The surface this binder covers is a patchwork of short strands, helices and glycine-rich loops on a PASTA domain-containing protein from Alphaproteobacteria. The binder is a 94-residue minibinder. Every structure and binding effect described here is a computational prediction, not a measurement.

Target: MNRTAPAMNRRAVTPILLACLLTTSTPALPRSEPAPLRVASSVEGVVVTPLSSLPKAPADPGERELCAHFLKTPQSAAGRQVSAAGWAVTSEARIGRFQAVGFAGRFTQGTSGSCEIAAGNVGIFDGETLRAIVYAPKTPARSIGRAVPFGRDGLRLWDGGLLPLPLADLRLDGADGLGVVPLAPLETFCDGKSLVPNVYSQPITRAREALRQLGWNPVKGPAPDHPQSREAELMKRGVVEVDGCSGTGFGYCSYGYESPAAILSLATVGDADDPAVSSYDVRCRR

Starting binder: MKLRDAELVDYDAFKFGPIAVLAILIRVDGEDYGLEVQVDESFTEEQLRKVAELAVRYYQEEGIDDAEAKYEIIKEGKRVPKDGKFRRRRFRRR

The predicted pose of the binder on its target:
């Protein structure tokens, strides 16, 4: 690469007296304070920034008392600090040596006991000391809801919507670095023995084809209770792996896949004929 | 504004593939409705009951008009079981 040519057009003026004054008058930076974390985001609309004190919780939390299923009793010293500052804790997880605390400032109740979270954040703590915050300053559509362990050294950031989807991943970058990155197009599980493509928001028929191309075999689900059930309709479309559908509410369906190394469970949400993937998990065989 | 005659009939939580779901049966003006919401597998029985109670409260004075919620619940007849029952499976405690 050709990044080698600094601008050397500065002609030296007579700096003799200036150099002496500069060297004797410059105080050293305080060494007792830890250096700020190195942070970067490559995800539009999700920001990470160094921060040493919690922001003030919003004065109006909306319908917080109506959203009990999003609230967690803090189990960490960092989480208790966040709660004491007036925020609602939504998640607690570790990322390397750091404690990550998901917290939110505003709640709106939806149907069926669902809730929408706004003013959602993730605080990154070293012990009880806040070091950084992750947030979405002006949500394009969704706020951060929770940070959930994902992979060896990362957290998946889920939005706070009524039907949550991943926003980004938070990853370590060395001992003192953190990055917000897009979800990988291909995830590795089970010591590299299993690969899962990014199927979030894809219709089930496309997700199953992507999974099949990576060696996942659909597991035939139970016979449907009725020929007009949603399970039966999905099976007519070729999705024989449907395990069951909720029948009410947000329209959840579940599906099973297997490979020599693992079992994959998948869920879709919504009432479409070809519903979209909302979540999955992988259980490694041993 | 008219208060709705709503009561909590039953609720149960179950694992649904990779997610946990709380199924809630409510009775509004003598008719039964099934609601479902994703919850966390770690929710205690007390937390699950609180979610169910808040779902009922949604249809009363402090919630929205039940016409909108009733429409969402039974918008597709195939989604609400004919006898008002809903699918459920208890979490297995291990």
């Amino acid at each position: 690469m050709n990044r080698t040519a600094p601008a050397m057009n500065r002609r030296a003026v007579t700096p003799i007296l200036l150099a002496c004054l500069l060297t004797t008058s410059t105080p050293a930076l305080p060494r007792s304070e830890p250096a700020p974390l190195r942070v970067a985001s490559s995800v539009e609309g999700v920001v990470v920034t160094p921060l040493s004190s919690l922001p003030k919780a919003p004065a109006d939390p909306g319908e917080r008392e109506l959203c009990a299923h999003f609230l967690k009793t803090p189990q960490s010293a960092a989480g208790r600090q966040v709660s004491a500052a007036g925020w609602a804790v939504t998640s607690e997880a570790r990322i390397g040596r750091f404690q990550a605390v998901g917290f939110a400032g505003r709640f709106t109740q939806g149907t069926s006991g669902s809730c929408e979270i706004a003013a959602g954040n993730v605080g990154i703590f070293d012990g009880e000391t806040l070091r950084a915050i992750v947030y979405a300053p002006k949500t394009p559509a969704r706020s951060i809801g929770r940070a959930v362990p994902f992979g060896r050294d990362g957290l998946r950031l889920w939005d706070g919507g009524l039907l949550p989807l991943p926003l980004a991943d938070l990853r370590l970058d060395g001992a003192d670095g953190l990055g917000v990155v897009p979800l990988a197009p291909l995830e590795t599980f089970c010591d590299g023995k299993s690969l899962v493509p990014n199927v979030y928001s894809q219709p089930i028929t496309r997700a199953r084809e992507a999974l099949r191309q990576l060696g996942w075999n659909p597991v035939k689900g139970p016979a449907p209770d009725h020929p007009q059930s949603r399970e039966a309709e999905l099976m007519k479309r070729g999705v024989v792996e449907v395990d069951g559908c909720s029948g009410t509410g947000f329209g959840y369906c579940s599906y099973g896949y297997e490979s020599p190394a693992a079992i994959l469970s998948l869920a879709t949400v919504g009432d479409a004929d070809d519903p979209a993937v909302s979540s999955y998990d992988v259980r490694c065989r041993r | 504004m008219k208060l709705r005659d709503a009561e909590l009939v039953d609720y149960d939580a179950f694992k649904f593939g990779p997610i946990a779901v709380l199924a809630i049966l409510i009775r509004v003006d003598g008719e039964d409705y099934g609601l479902e919401v994703q919850v966390d597998e770690s929710f205690t029985e007390e937390q699950l009951r609180k979610v169910a109670e808040l779902a009922v409260r949604y249809y009363q004075e402090e919630g929205i008009d039940d016409a909108e919620a009733k429409y969402e619940i039974i918008k597709e007849g195939k989604r609400v079981p004919k006898d008002g029952k809903f699918r459920r499976r208890r979490f297995r405690r291990r």

Each mutant is made from the template, meaning the best design so far, and compared with it. Swaps are always in the binder.

The first mutant is P18N/L35M. Loop residue Pro18 rests on the target's Ser265–Ala267 and Ser279–Asp281, while Leu35, in the third strand, touches target Ser112. Predicted affinity decreases. The binder shifts, Asn18 only grazes its patch and Met35 finds no lasting partner, so either loss could be responsible.

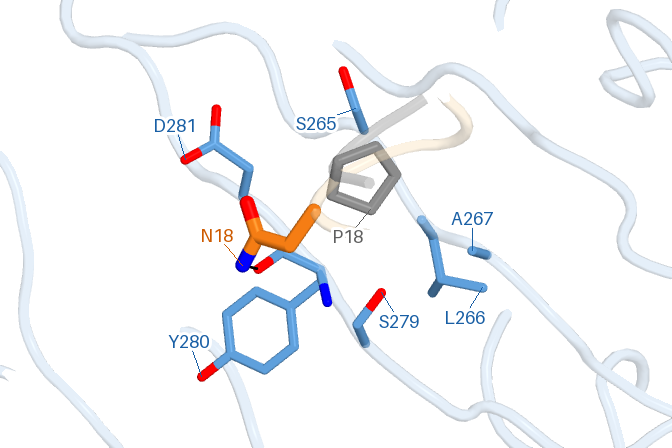
P18N beside target Ser265–Ala267 and Ser279–Asp281, with the old side chain gray, the new one orange and target residues blue. Here and below, any dashes link polar atoms that lie close in one sampled model; the text counts only contacts that most of the models share.

Y58M changes a tyrosine in the first helix that lies against the target's Gln109, Gly110 and Thr111. The swap is computed to be unfavorable. Methionine hardly reaches them, and the shifted binder loses Leu54's backbone hydrogen bond to target Gln109. A broad ring probably covers this stretch better than a flexible chain.

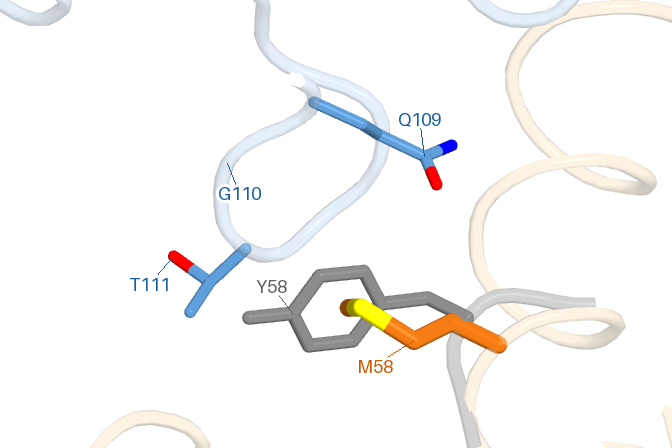
Y58M with target Gln109, Gly110 and Thr111.

In G17N/E36H, loop residue Gly17 starts out brushing the target's Ser254 and Ser265, and third-strand Glu36 hydrogen-bonds to target Ser246 and Thr248. This mutant comes out far behind in the prediction. It yields no reliable binding arrangement, so contacts cannot tell us which swap matters.

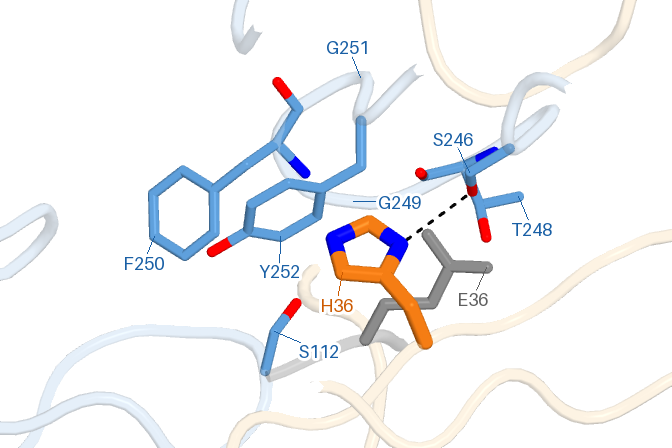
E36H with target Ser112, Ser246 and Thr248–Tyr252.

F16L/Y71G pairs a first-strand phenylalanine, which covers the target's Gly244–Ser246 and Tyr252–Ser254, with a loop tyrosine that has no consistent contact. Predicted affinity increases, and this becomes the template. Leu16 keeps much of the patch, while Gly71 stays unengaged. As the binder resettles, its Gly34 makes a backbone-to-backbone hydrogen bond with target Gly249, and its Tyr59 and Ile73 meet target Thr111 and Leu163, respectively. Removing bulk may allow a better fit, though neither swap is tested alone.

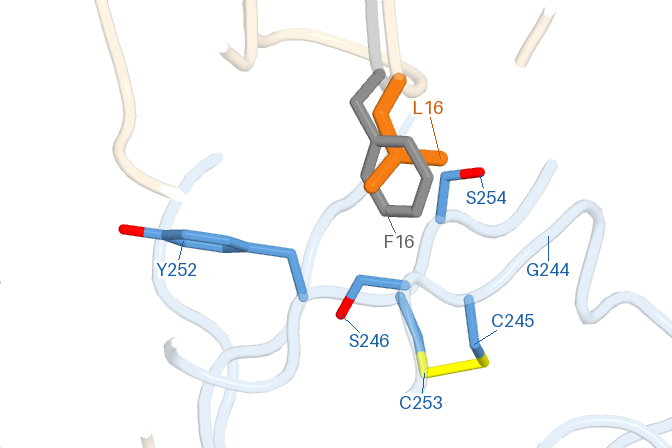
F16L with target Gly244–Ser246 and Tyr252–Ser254.

E76R/F86L alters two loop residues, with Glu76 skimming the target's Gly249 and Phe250, and Phe86 skimming its Thr248. The prediction is essentially unchanged. Neither replacement holds a contact, which suggests the originals contribute little.

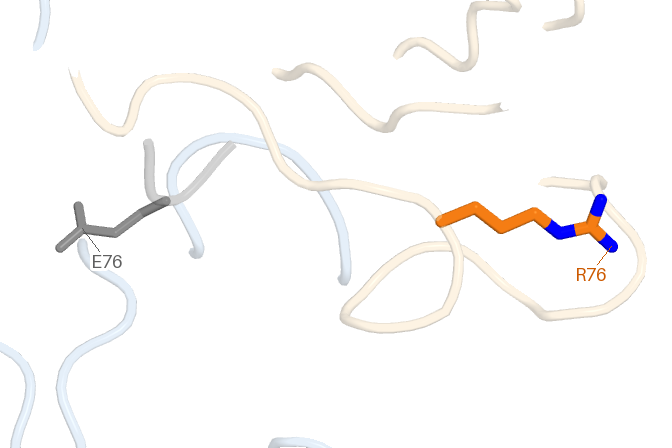
E76R with the old binder overlaid on the new pose and no target residue near enough to draw.

Q38V replaces a third-strand glutamine in faint contact with the target's Phe70 and Tyr252. It is computed to be neutral. Valine settles against Tyr252, but the binder's Gly34 loses its bond to target Gly249, so gains and losses may cancel.

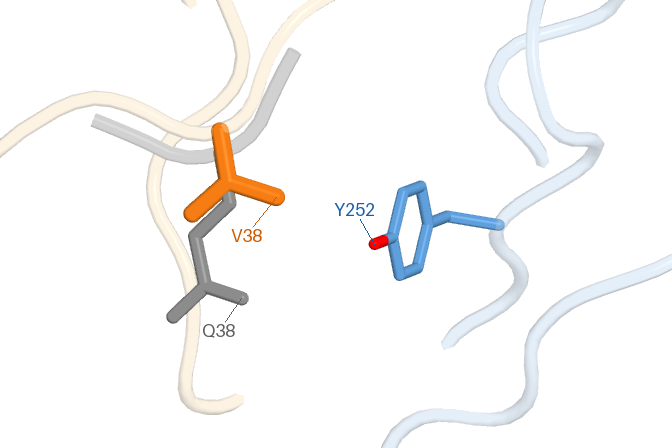
Q38V with target Tyr252.

I19Y acts on the second strand, where isoleucine sits against the target's Tyr252 and Ala267. The result is expected to be a much weaker binder. It docks differently, with Tyr19 against target Phe70, Arg146 and Pro164. The original spot probably cannot accommodate a large ring with a polar tip.

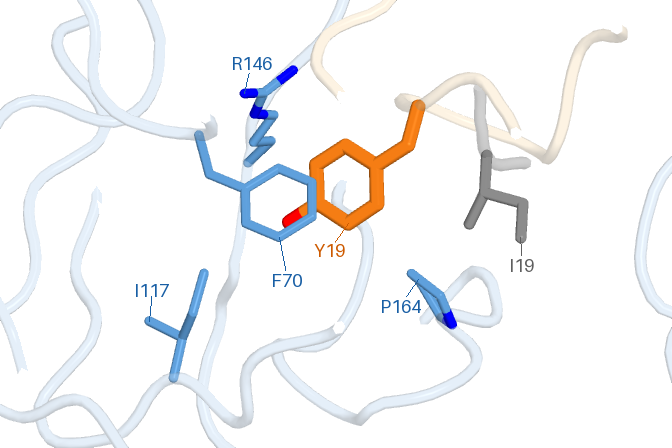
I19Y with target Phe70, Ile117, Arg146 and Pro164, the old binder overlaid on the new pose.

E76T returns to the loop glutamate at the edge of target Gly249 and Phe250. Predicted affinity holds level. Threonine just brushes target Thr248 and Gly249, again suggesting a peripheral, tolerant position.

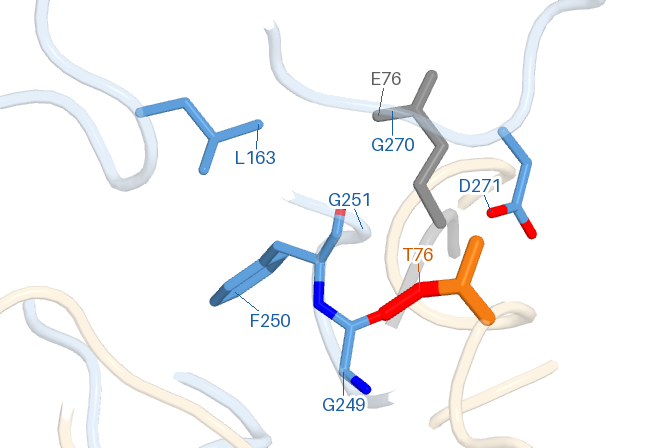
E76T with target Leu163, Gly249–Gly251, Gly270 and Asp271.

V37K swaps a third-strand valine touching the target's Ser112 and Ser114. The mutant ties with the template in the prediction. Lysine reaches target His69 instead, and the shifted binder trades several other contacts, apparently evenly.

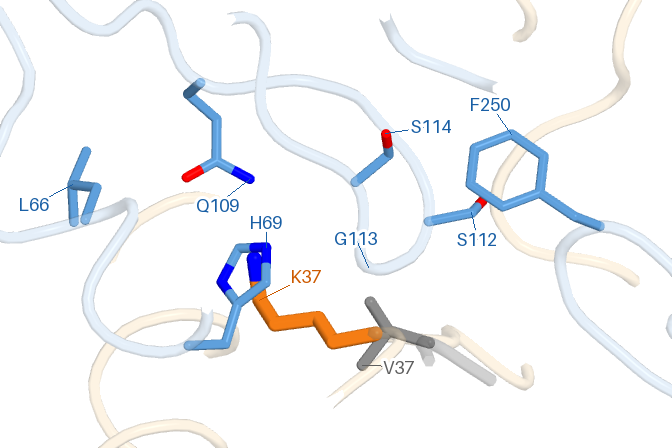
V37K with target Leu66, His69, Gln109, Ser112–Ser114 and Phe250.

With V51H/R94T, the old residues are a first-helix valine against target His69 and Gly113 and a terminal arginine with no regular partner. The computed effect is negligible. His51 keeps both contacts and adds a hydrogen bond to His69, while Thr94 remains free. The bond may only repay the cost of stripping water from polar groups.

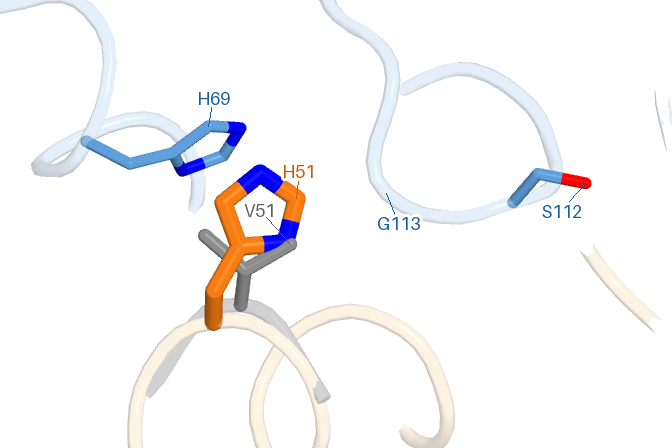
V51H with target His69, Ser112 and Gly113.

E36D shortens by one carbon the glutamate that, in this template, hydrogen-bonds to target Ser246. This is computed to be favorable, and the mutant takes over as template. Asp36 bonds to the target's Ser246 and Thr248 and to the backbone of Phe250 and Gly251, while also touching Gly249 and Tyr252. The shorter side chain seems to place its carboxylate where the loop's hydroxyls and backbone NH groups can surround it. As a lone swap, it earns the credit.

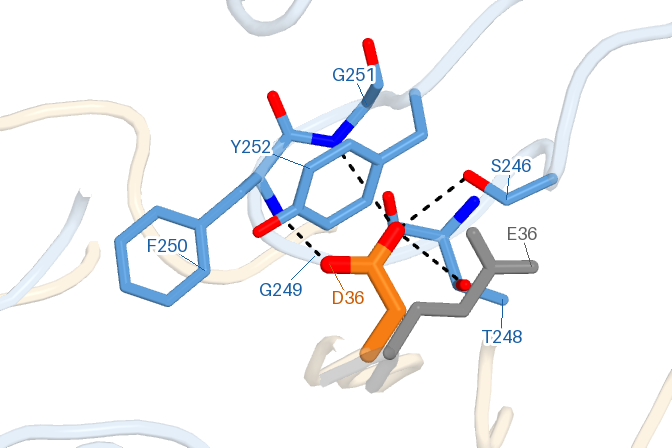
E36D with target Ser246 and Thr248–Tyr252.

I73V/I74R changes neighboring loop isoleucines, the first grazing target Gly249 and the second resting on Thr248. The pair comes out ahead in the prediction and is carried forward. Val73 remains marginal, but Arg74 lies along the target's Thr248 and Gly249, hydrogen-bonds to the Gly249 backbone and forms a salt bridge with Asp271. Arginine's reach and charge are a plausible explanation, although the swaps are not separated.

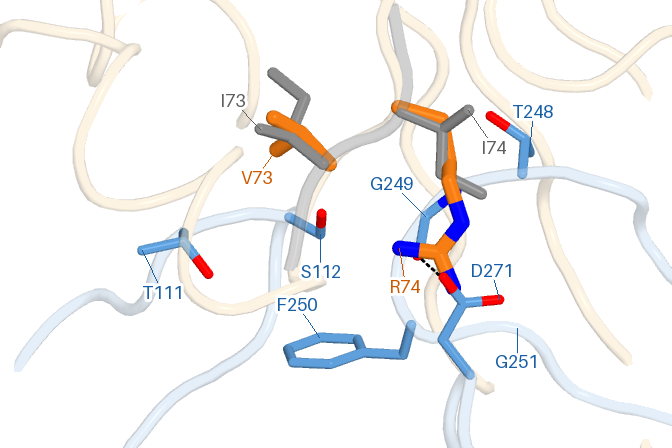
I73V/I74R with target Thr111, Ser112, Thr248–Gly251 and Asp271.

In L35H/G71M, Leu35 touches target Ser112 and bonds through its backbone to Thr248, while Gly71 lightly meets target Gly249 and Phe250. A weaker binder is expected. His35 keeps those contacts and adds a hydrogen bond to Ser112, but Met71 has no stable partner. The binder shifts, and its Glu72 loses hold of target Ser112 and Phe250, perhaps because a side chain at 71 disturbs that loop.

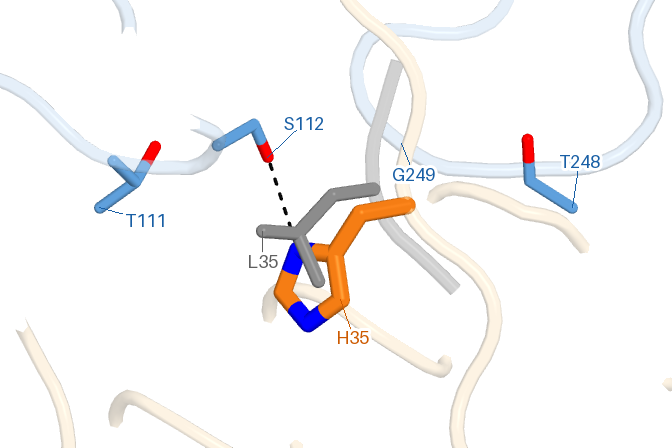
L35H with target Thr111, Ser112, Thr248 and Gly249.

Y59H/R74E replaces the helix tyrosine on target Thr111 and the arginine paired with target Asp271. Predicted affinity falls. His59 hydrogen-bonds to Thr111, but Glu74 disengages, and in the shifted complex the binder's Glu72 loses its bonds to target Thr111 and Ser112. Putting an acid where a base met Asp271 is the likelier cause, though His59 may contribute.

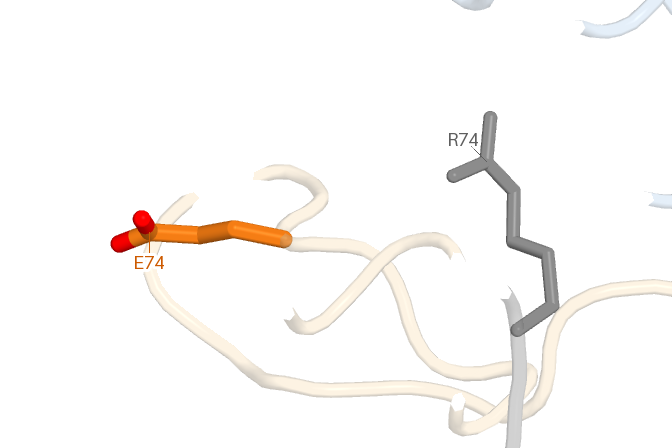
R74E with the old binder overlaid on the new pose and no target residue within drawing range.

L35F/V73F puts rings in place of the leucine on target Ser112 and the valine grazing target Ser112 and Gly249. The combination is computed to be unfavorable. Phe35 preserves leucine's contacts, whereas Phe73 makes none that persist. The binder moves and its Glu72 again loses its hydrogen bonds, so extra bulk at either position may unseat that loop.

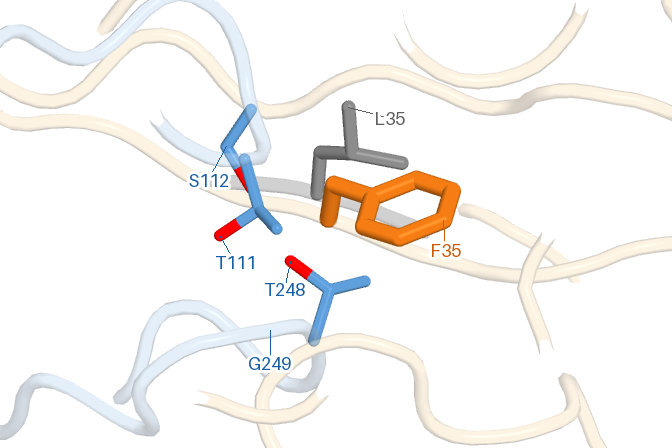
L35F with target Thr111, Ser112, Thr248 and Gly249.

G17L/D36N changes the glycine near target Ser254 and Ser265, along with the aspartate now bonded to target Ser246 and the Phe250–Tyr252 backbone. Predicted affinity drops sharply. The binder shifts, Leu17 has no lasting contact, and Asn36 has only a hydrogen bond to target Thr248. A neutral amide probably cannot replace the carboxylate here. However, both mutants that remove the acid also replace Gly17, whose backbone freedom could matter too.

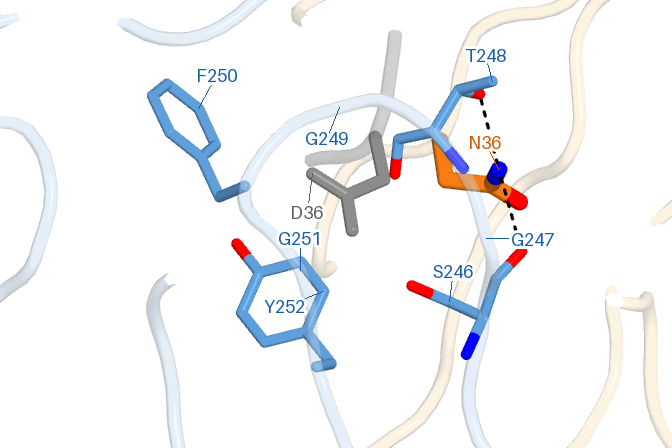
D36N with target Ser246–Tyr252.

The best design overall is therefore the template carrying F16L/E36D/Y71G/I73V/I74R. It comes out far ahead of the start in the prediction, with a confidently modelled interface.

Final binder: MKLRDAELVDYDAFKLGPIAVLAILIRVDGEDYGLDVQVDESFTEEQLRKVAELAVRYYQEEGIDDAEAKGEVRKEGKRVPKDGKFRRRRFRRR

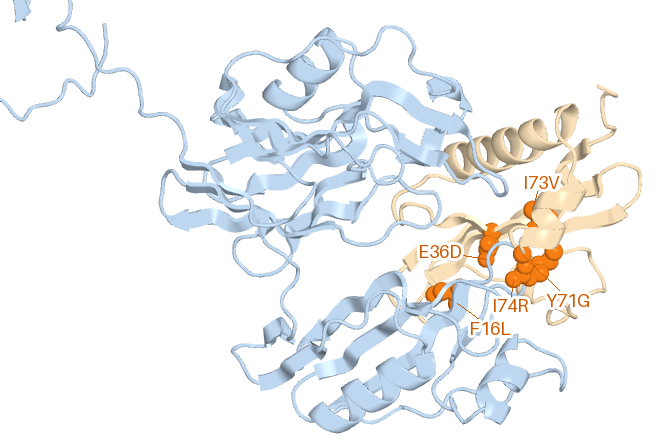
The whole final complex, with the target pale blue, the binder pale orange and side chains that differ from the start as orange spheres.

For this target, the predictions favor a binder that grips the Ser246–Tyr252 stretch with a short acid at 36, backbone hydrogen bonds from 34 and 35, and a long basic side chain at 74 that reaches target Asp271. Beside that, they favor compact nonpolar residues, namely the binder's Leu16, Pro18 and Ile19, on the strands around target Tyr252 and Ala267. The target's Gln109–Ser112 stretch is best served by an aromatic ring at 58 and hydrogen bonds from the binder's Glu72.

Binder positions 37, 38, 51, 76, 86 and 94 tolerate the swaps tried. The clearest things to avoid are tyrosine at 19 and methionine at 58. On the evidence of paired swaps only, the predictions also disfavor replacing Gly17 or Pro18, removing the acid at 36, reversing the charge at 74, and adding bulk at 35, 71 or 73.